A binder for this site has to satisfy two kinds of chemistry at once. The target offers broad aromatic side chains, Trp75, Phe78, Phe96, Trp118 and Phe156, which favor flat or greasy partners. Set among them are charges of both signs: Arg56, Arg98, Arg121, Arg155 and Lys138 on one side of the ledger, Glu115 and Glu136 on the other. A side chain that suits one neighbor may therefore offend the next.

The target is a pentapeptide repeat-containing protein from Pseudomonadaceae, and the binder is a 66-residue minibinder with three helices. Every structure and every effect described here is computed by a model, plausible but never measured.

Target sequence: MKTFLLCAALLGAGLAQAADDIDDVRVIAGCRLEPGARCAKADLRGADLRNLDLGRIDLAGADLSGARAVAIQAWGLFAQGAQWQGADLTAAYLEFARLSGGRLHQATLRAADLEMTWLSRADLKGADLRDANLQEVKLAEANLEDADLRGSKVRFGNFQGSNMQGCKDCPAGWQ

Starting binder sequence: MKDFYDHFTPEQYEEFIEYFRERGLTDEQIELYLKLSDKYNQEIPSSILTDKELRQIRYLKSIVYN

Each mutant is built on the incumbent, the best design so far, and replaces it only if it is predicted to bind better.

Please excuse the basic question, but what does L54E together with Y65F do to predicted affinity for the target?
Result: Reduces it. Both positions lie on the binder's helix 3. Leu54 rests against target Phe96; Glu54 instead reaches Trp75 and pairs with Arg56, but the binder's Asp51 loses its own salt bridge to that arginine. Phe65 keeps the contacts of Tyr65 and adds Phe156, yet gives up a hydrogen bond to Glu136. Perhaps the new charge pair merely replaces an old one. The two mutations are not separated.

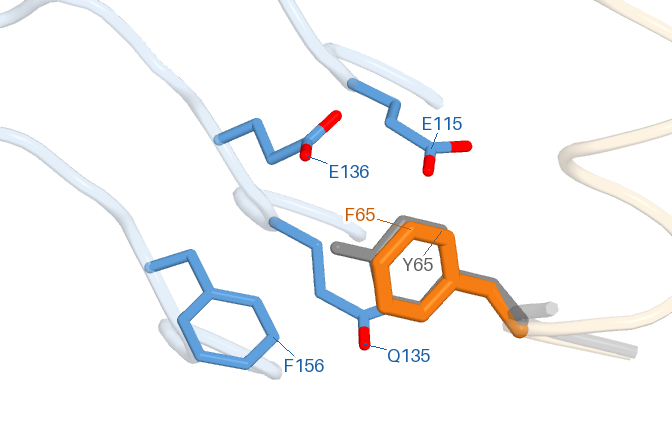
Y65F, with target residues Glu115, Gln135, Glu136 and Phe156; the old side chain is gray, the new one orange and the target blue. In every panel, a dashed line is a polar contact in that particular model; the discussion ignores those that don't recur across predictions.

Should I expect D51T to leave predicted binding to the target intact, or change it?
Result: Leave it intact, more or less. Asp51, on helix 3, forms a salt bridge with target Arg56, while Thr51 only grazes that residue. Losing an ion pair at so little predicted cost suggests that this one contributes little, possibly because water competes for both charges. The incumbent stays.

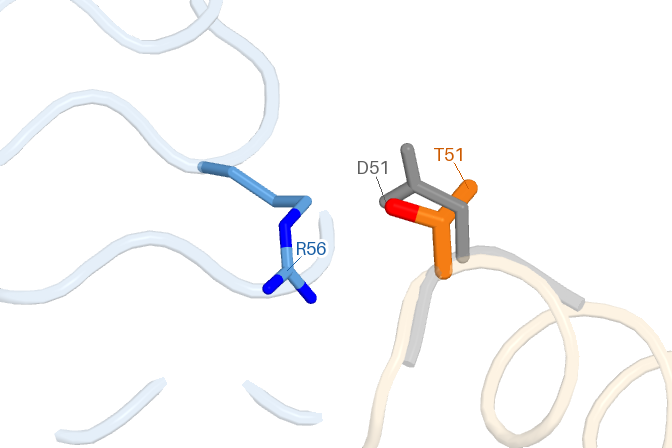
D51T, beside target Arg56.

Is it true that F8L would leave predicted binding to the target unaffected?
Result: No, binding would drop. Phe8, in the binder's N-terminal loop, lies against target Phe156. Leu8 finds no lasting partner, and the binder's Tyr40 also loses its contacts with Arg98 and Lys138. The likely reason is that a smaller side chain without a ring cannot fill the place beside Phe156.

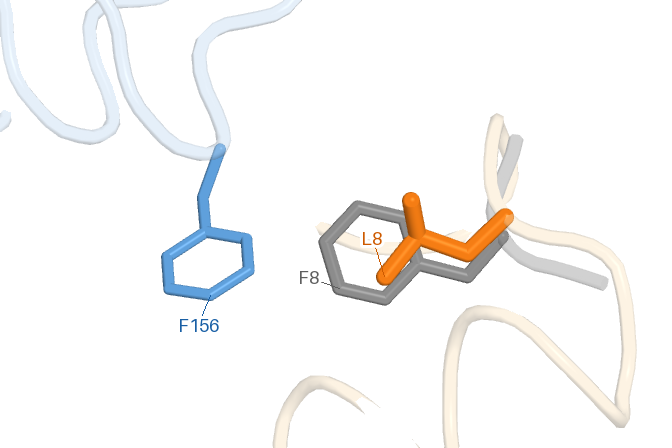
F8L, beside target Phe156.

Could you be kind and say whether, after D51S and K61E, the binder is expected to attach to the target better than before?
Result: No, it attaches less well. On helix 3, Ser51 swaps a salt bridge with Arg56 for a hydrogen bond. Lys61 pairs with target Glu95, Asp113 and Glu115; Glu61 still touches Phe96 and Glu115, but now sits near Glu115 and Glu136 with the same charge. That repulsion is a reasonable suspect, though the mutations come as a pair.

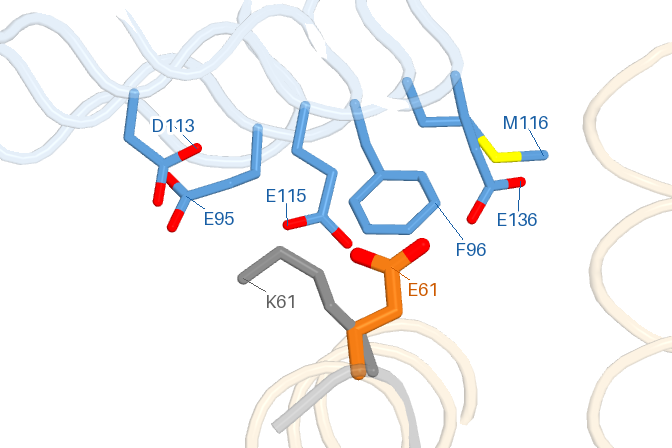
K61E, with target residues Glu95, Phe96, Asp113, Glu115, Met116 and Glu136.

Is the F4Y mutant predicted to be a stronger binder than the incumbent?
Result: No, equivalent. Phe4, in the N-terminal loop, lies against target Glu136 and Lys138. Tyr4 keeps both contacts and adds a hydrogen bond to Glu136. The extra bond brings no predicted gain, perhaps because it only replaces one that Glu136 would otherwise make with water.

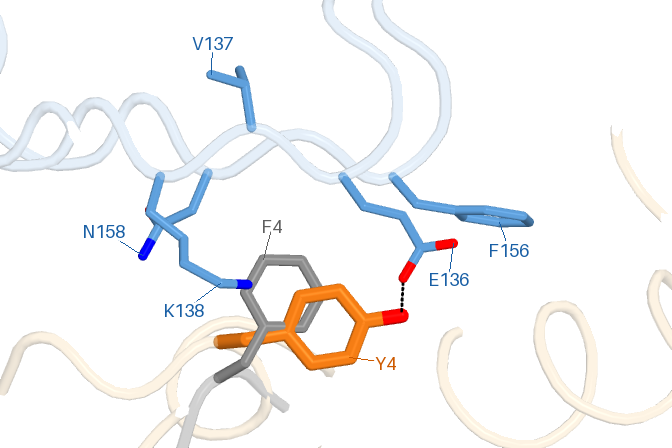
F4Y, with target residues Glu136, Val137, Lys138, Phe156 and Asn158.

Please excuse another basic question, but what does L49F do to predicted affinity for the target?
Result: Leaves it alone. Residue 49 is in the loop before helix 3, where its backbone hydrogen-bonds to target Arg56. Phe49 loses that bond and gains Phe96. Elsewhere, the binder's Phe4 picks up Met116 and Trp118, while Tyr40 lets go of Phe96. Gains and losses seem to cancel.

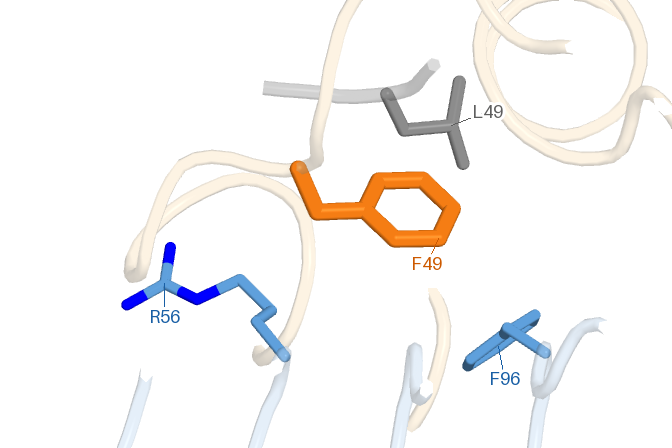
L49F, with target residues Arg56 and Phe96.

Should I expect F16I with E43K to leave predicted binding to the target intact, or change it?
Result: Change it, much for the worse. The model no longer places this mutant reliably on the target, so there are no new contacts to read. In the incumbent, Phe16 on helix 1 touches Glu136 and Phe156, and Glu43, in the loop after helix 2, hydrogen-bonds to Ser100 and lies against Trp118. Lys43 puts a positive charge into a region that holds Arg98 and Arg121, a plausible source of repulsion, but the share of each mutation is unknown.

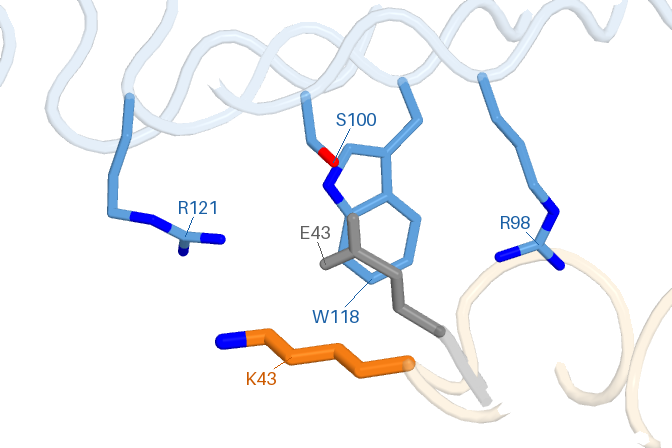
E43K, with target residues Arg98, Ser100, Trp118 and Arg121.

Is it true that Y19E plus L49W would leave predicted binding to the target unaffected?
Result: No, binding would drop. Glu19, on helix 1, keeps Phe156 and forms a salt bridge with Arg155, which Tyr19 had only touched. Trp49 keeps the backbone bond to Arg56 and adds Phe96. Both look helpful locally, yet Tyr40 loses its hold on Met116 and Asn41 its hydrogen bond to Lys138. Those losses may outweigh the gains; which mutation causes them is unclear.

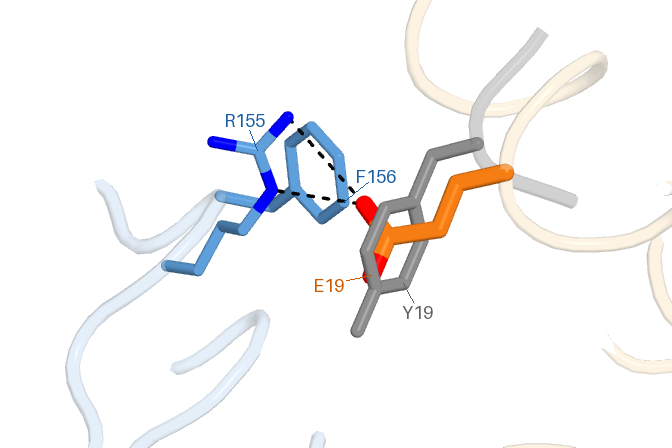
Y19E, with target residues Arg155 and Phe156.

Could you say whether, after H7N, the binder is expected to attach to the target better than before?
Result: No, about as before. His7, in the N-terminal loop, rests against target Asn158 and Trp174. The smaller Asn7 merely brushes Asn158 and Gln160, while the binder's Phe20 gains contact with Phe156. The histidine's contacts, it seems, are not worth much.

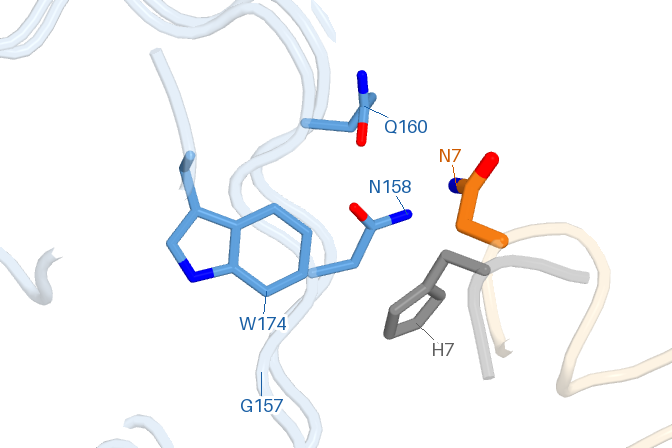
H7N, with target residues Gly157, Asn158, Gln160 and Trp174.

Is the F16R mutant predicted to be a stronger binder than the incumbent?
Result: No, equivalent. Arg16, on helix 1, stays against target Phe156 and turns a simple contact with Glu136 into a salt bridge. The position appears to tolerate a long, positively charged side chain as readily as an aromatic one, probably because an acid and a ring are both within reach.

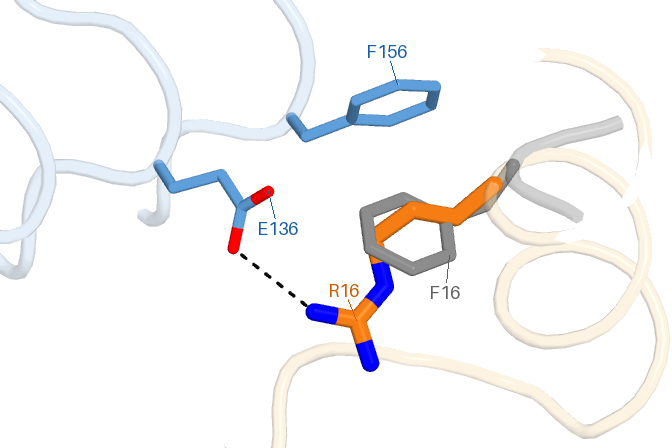
F16R, with target residues Glu136 and Phe156.

What does K61A do to predicted affinity for the target?
Result: Raises it. Ala61 gives up the lysine's salt bridges with Glu95, Asp113 and Glu115 and its contact with Phe96, keeping only a faint touch on Glu115. The one gain is Tyr65 reaching Phe156. The contacts alone would not predict this improvement; one possibility is that the lysine pays more to shed its water than its pairings return. K61A is carried forward in the new incumbent.

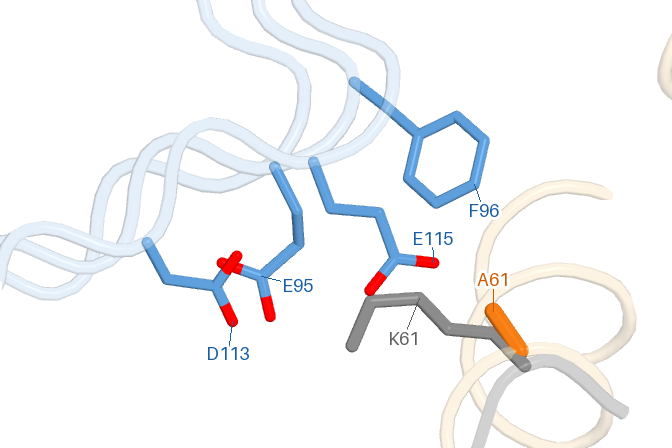
K61A, with target residues Glu95, Phe96, Asp113 and Glu115.

Should I expect F16K with Y40H to leave predicted binding to the target intact, or change it?
Result: Change it, for the better. Lys16 pairs with Glu136 and stays against Phe156, just as Arg16 does. Tyr40, on helix 2, contacts Phe96, Arg98, Met116, Trp118 and Lys138; His40 keeps Phe96, Met116 and Trp118, with a side-chain hydrogen bond to the backbone of Met116. A smaller aromatic ring may suit this crowded spot, but the gain belongs to the pair. Both mutations join K61A in the incumbent.

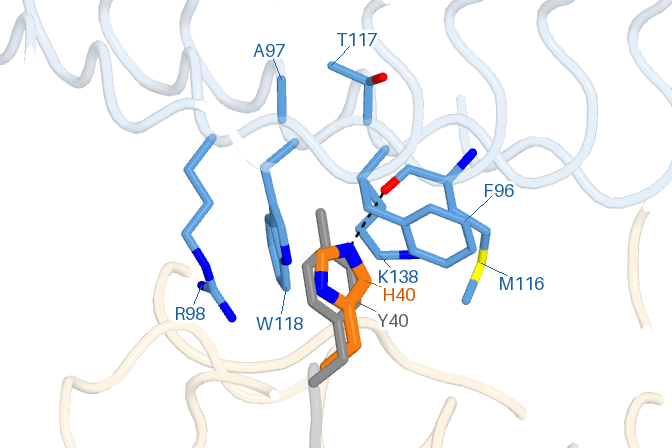
Y40H, with target residues Phe96, Ala97, Arg98, Met116, Thr117, Trp118 and Lys138.

Is it true that Y33H plus L49Y would leave predicted binding to the target unaffected?
Result: No, binding would drop. On helix 2, Tyr33 hydrogen-bonds to target Glu136, whereas His33 scarcely reaches it or Met116. Tyr49 keeps the backbone bond to Arg56 and adds Phe96, a contact that brought no gain with Phe49 either. The contacts do not settle which mutation does the harm.

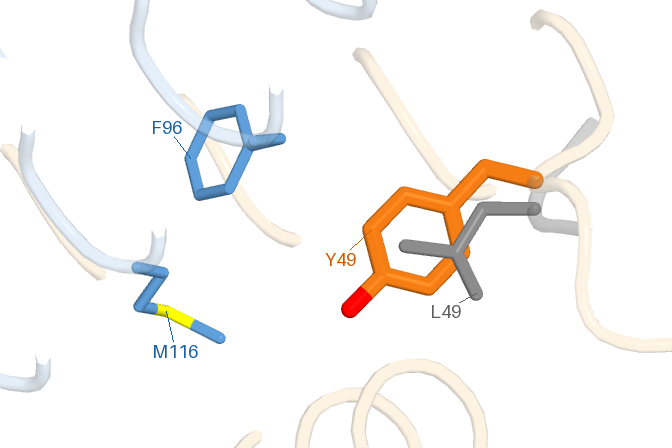
L49Y, with target residues Phe96 and Met116.

After Y5A and Y19F, is the binder expected to attach to the target better than before?
Result: No, about as before. Tyr5, in the N-terminal loop, has only a faint contact with Trp118, and Ala5 has none. Phe19 keeps both of Tyr19's neighbors, Arg155 and Phe156. The ring, rather than its hydroxyl, is probably what matters at position 19.

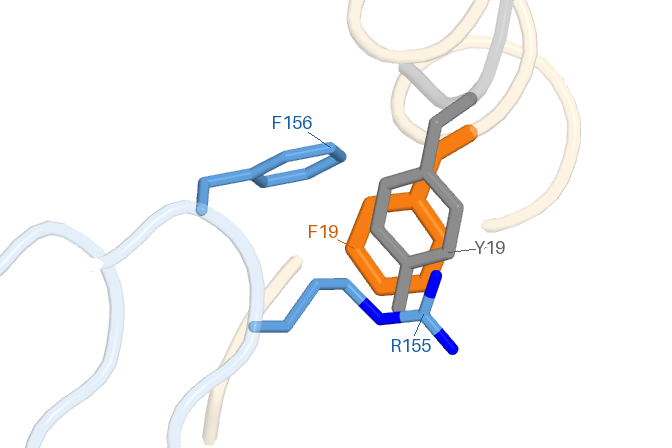
Y19F, with target residues Arg155 and Phe156.

Is the mutant with Y19G and Y33G predicted to be a stronger binder than the incumbent?
Result: No, far weaker. The model cannot settle on a dependable placement. Two helix positions lose their side chains, and with them the contacts to Arg155, Phe156 and Glu136. Glycine also makes helices more flexible, which may add to the damage. The pair does not show which position matters more.

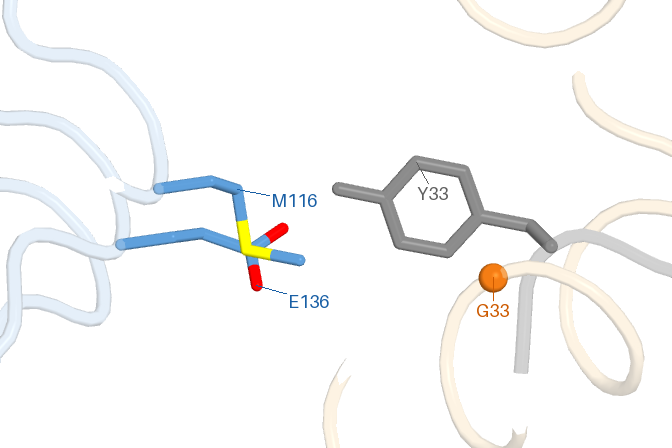
Y33G, laid onto the earlier design's pose, with target residues Met116 and Glu136.

And Y33F alone: what does it do to predicted affinity for the target?
Result: Leaves it alone. Phe33 loses the hydrogen bond to Glu136 and settles against Met116, which the binder's Ile57 now touches too. Greasy contact seems to compensate for the missing polar one. The incumbent keeps Tyr33.

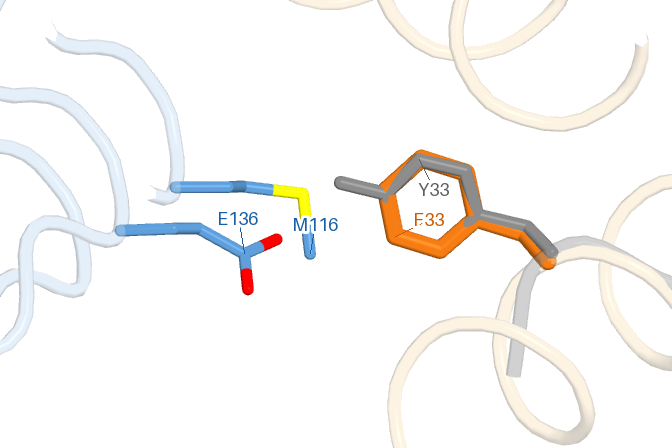
Y33F, with target residues Met116 and Glu136.

Should I expect Y33S with E43D to leave predicted binding to the target intact, or change it?
Result: Change it, for the better. Ser33 touches nothing on the target. Asp43 keeps Glu43's hydrogen bond to Ser100 and its contact with Trp118, and adds a salt bridge with Arg98. That new charge pair is the likelier source of the gain, although the mutations are not tested apart. Both are carried forward.

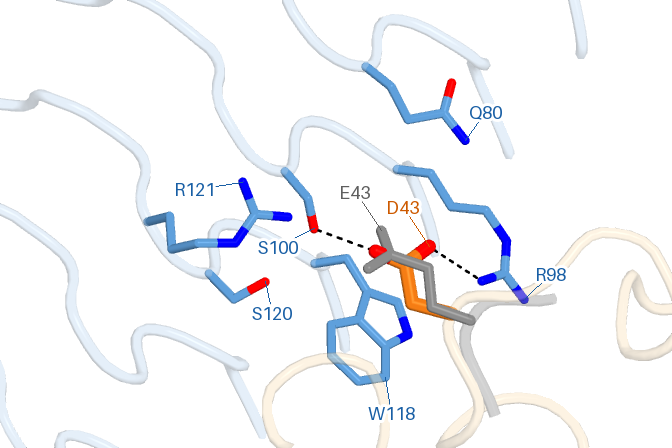
E43D, with target residues Gln80, Arg98, Ser100, Trp118, Ser120 and Arg121.

Is it true that F4E would leave predicted binding to the target unaffected?
Result: No, binding would drop. In this incumbent Phe4 only skims Trp118 and Arg121, and Glu4 only skims Trp118. Contacts this thin do not explain the loss, and the nearby arginine evidently does not rescue the acid. The incumbent stands.

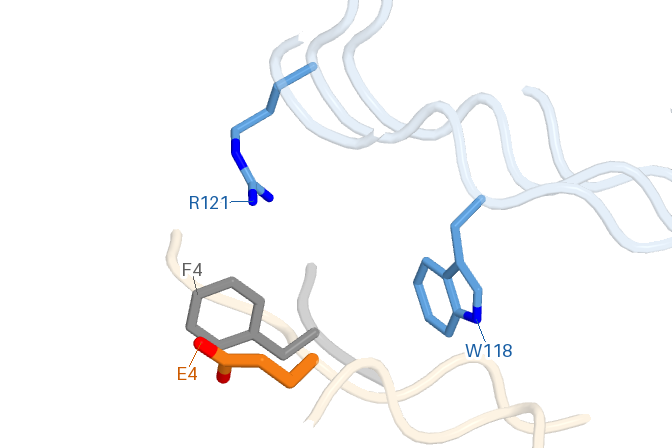
F4E, with target residues Trp118 and Arg121.

The overall best design is therefore the one carrying F16K, Y33S, Y40H, E43D and K61A, and it is predicted to bind far better than the starting design.

Final binder sequence: MKDFYDHFTPEQYEEKIEYFRERGLTDEQIELSLKLSDKHNQDIPSSILTDKELRQIRYLASIVYN

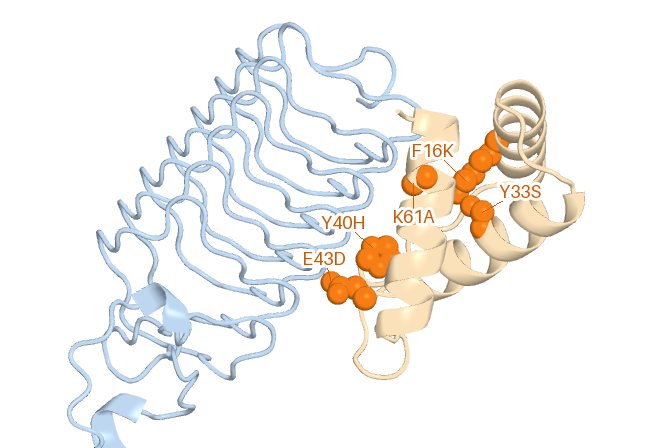
The whole final complex, target pale blue and binder pale orange, with the side chains that differ from the start as orange spheres.

What does this target want from a binder, then? The predictions favor rings against its aromatic patches. Phe8 should stay a ring beside Phe156, since leucine loses there. Position 19 accepts tyrosine or phenylalanine against Arg155 and Phe156; glutamate and glycine appear only in losing pairs. Position 40 works as histidine among Phe96, Met116 and Trp118, though its benefit was seen only alongside F16K.

Charge should answer charge. At position 16, lysine or arginine can pair with Glu136 while staying against Phe156. At position 43, the predictions favor a short acid facing Arg98 and Ser100, and they caution against lysine, with the doubt that both mutations there came with partners. At position 61, near several acids, small and neutral beats lysine, and glutamate looks risky.

Some positions ask for little. Asp51 pairs with Arg56, yet threonine does about as well. Position 33 tolerates phenylalanine, and serine in a winning pair, so its hydrogen bond to Glu136 seems dispensable. Larger rings at position 49 reach Phe96 without any predicted gain. Position 4 accepts phenylalanine or tyrosine but not glutamate, and Leu54 is best left against Phe96, since its only replacement, a glutamate, came in a losing pair.

The broader lesson is that a new contact is not automatically a gain: several mutants add one and are predicted to bind no better, or worse.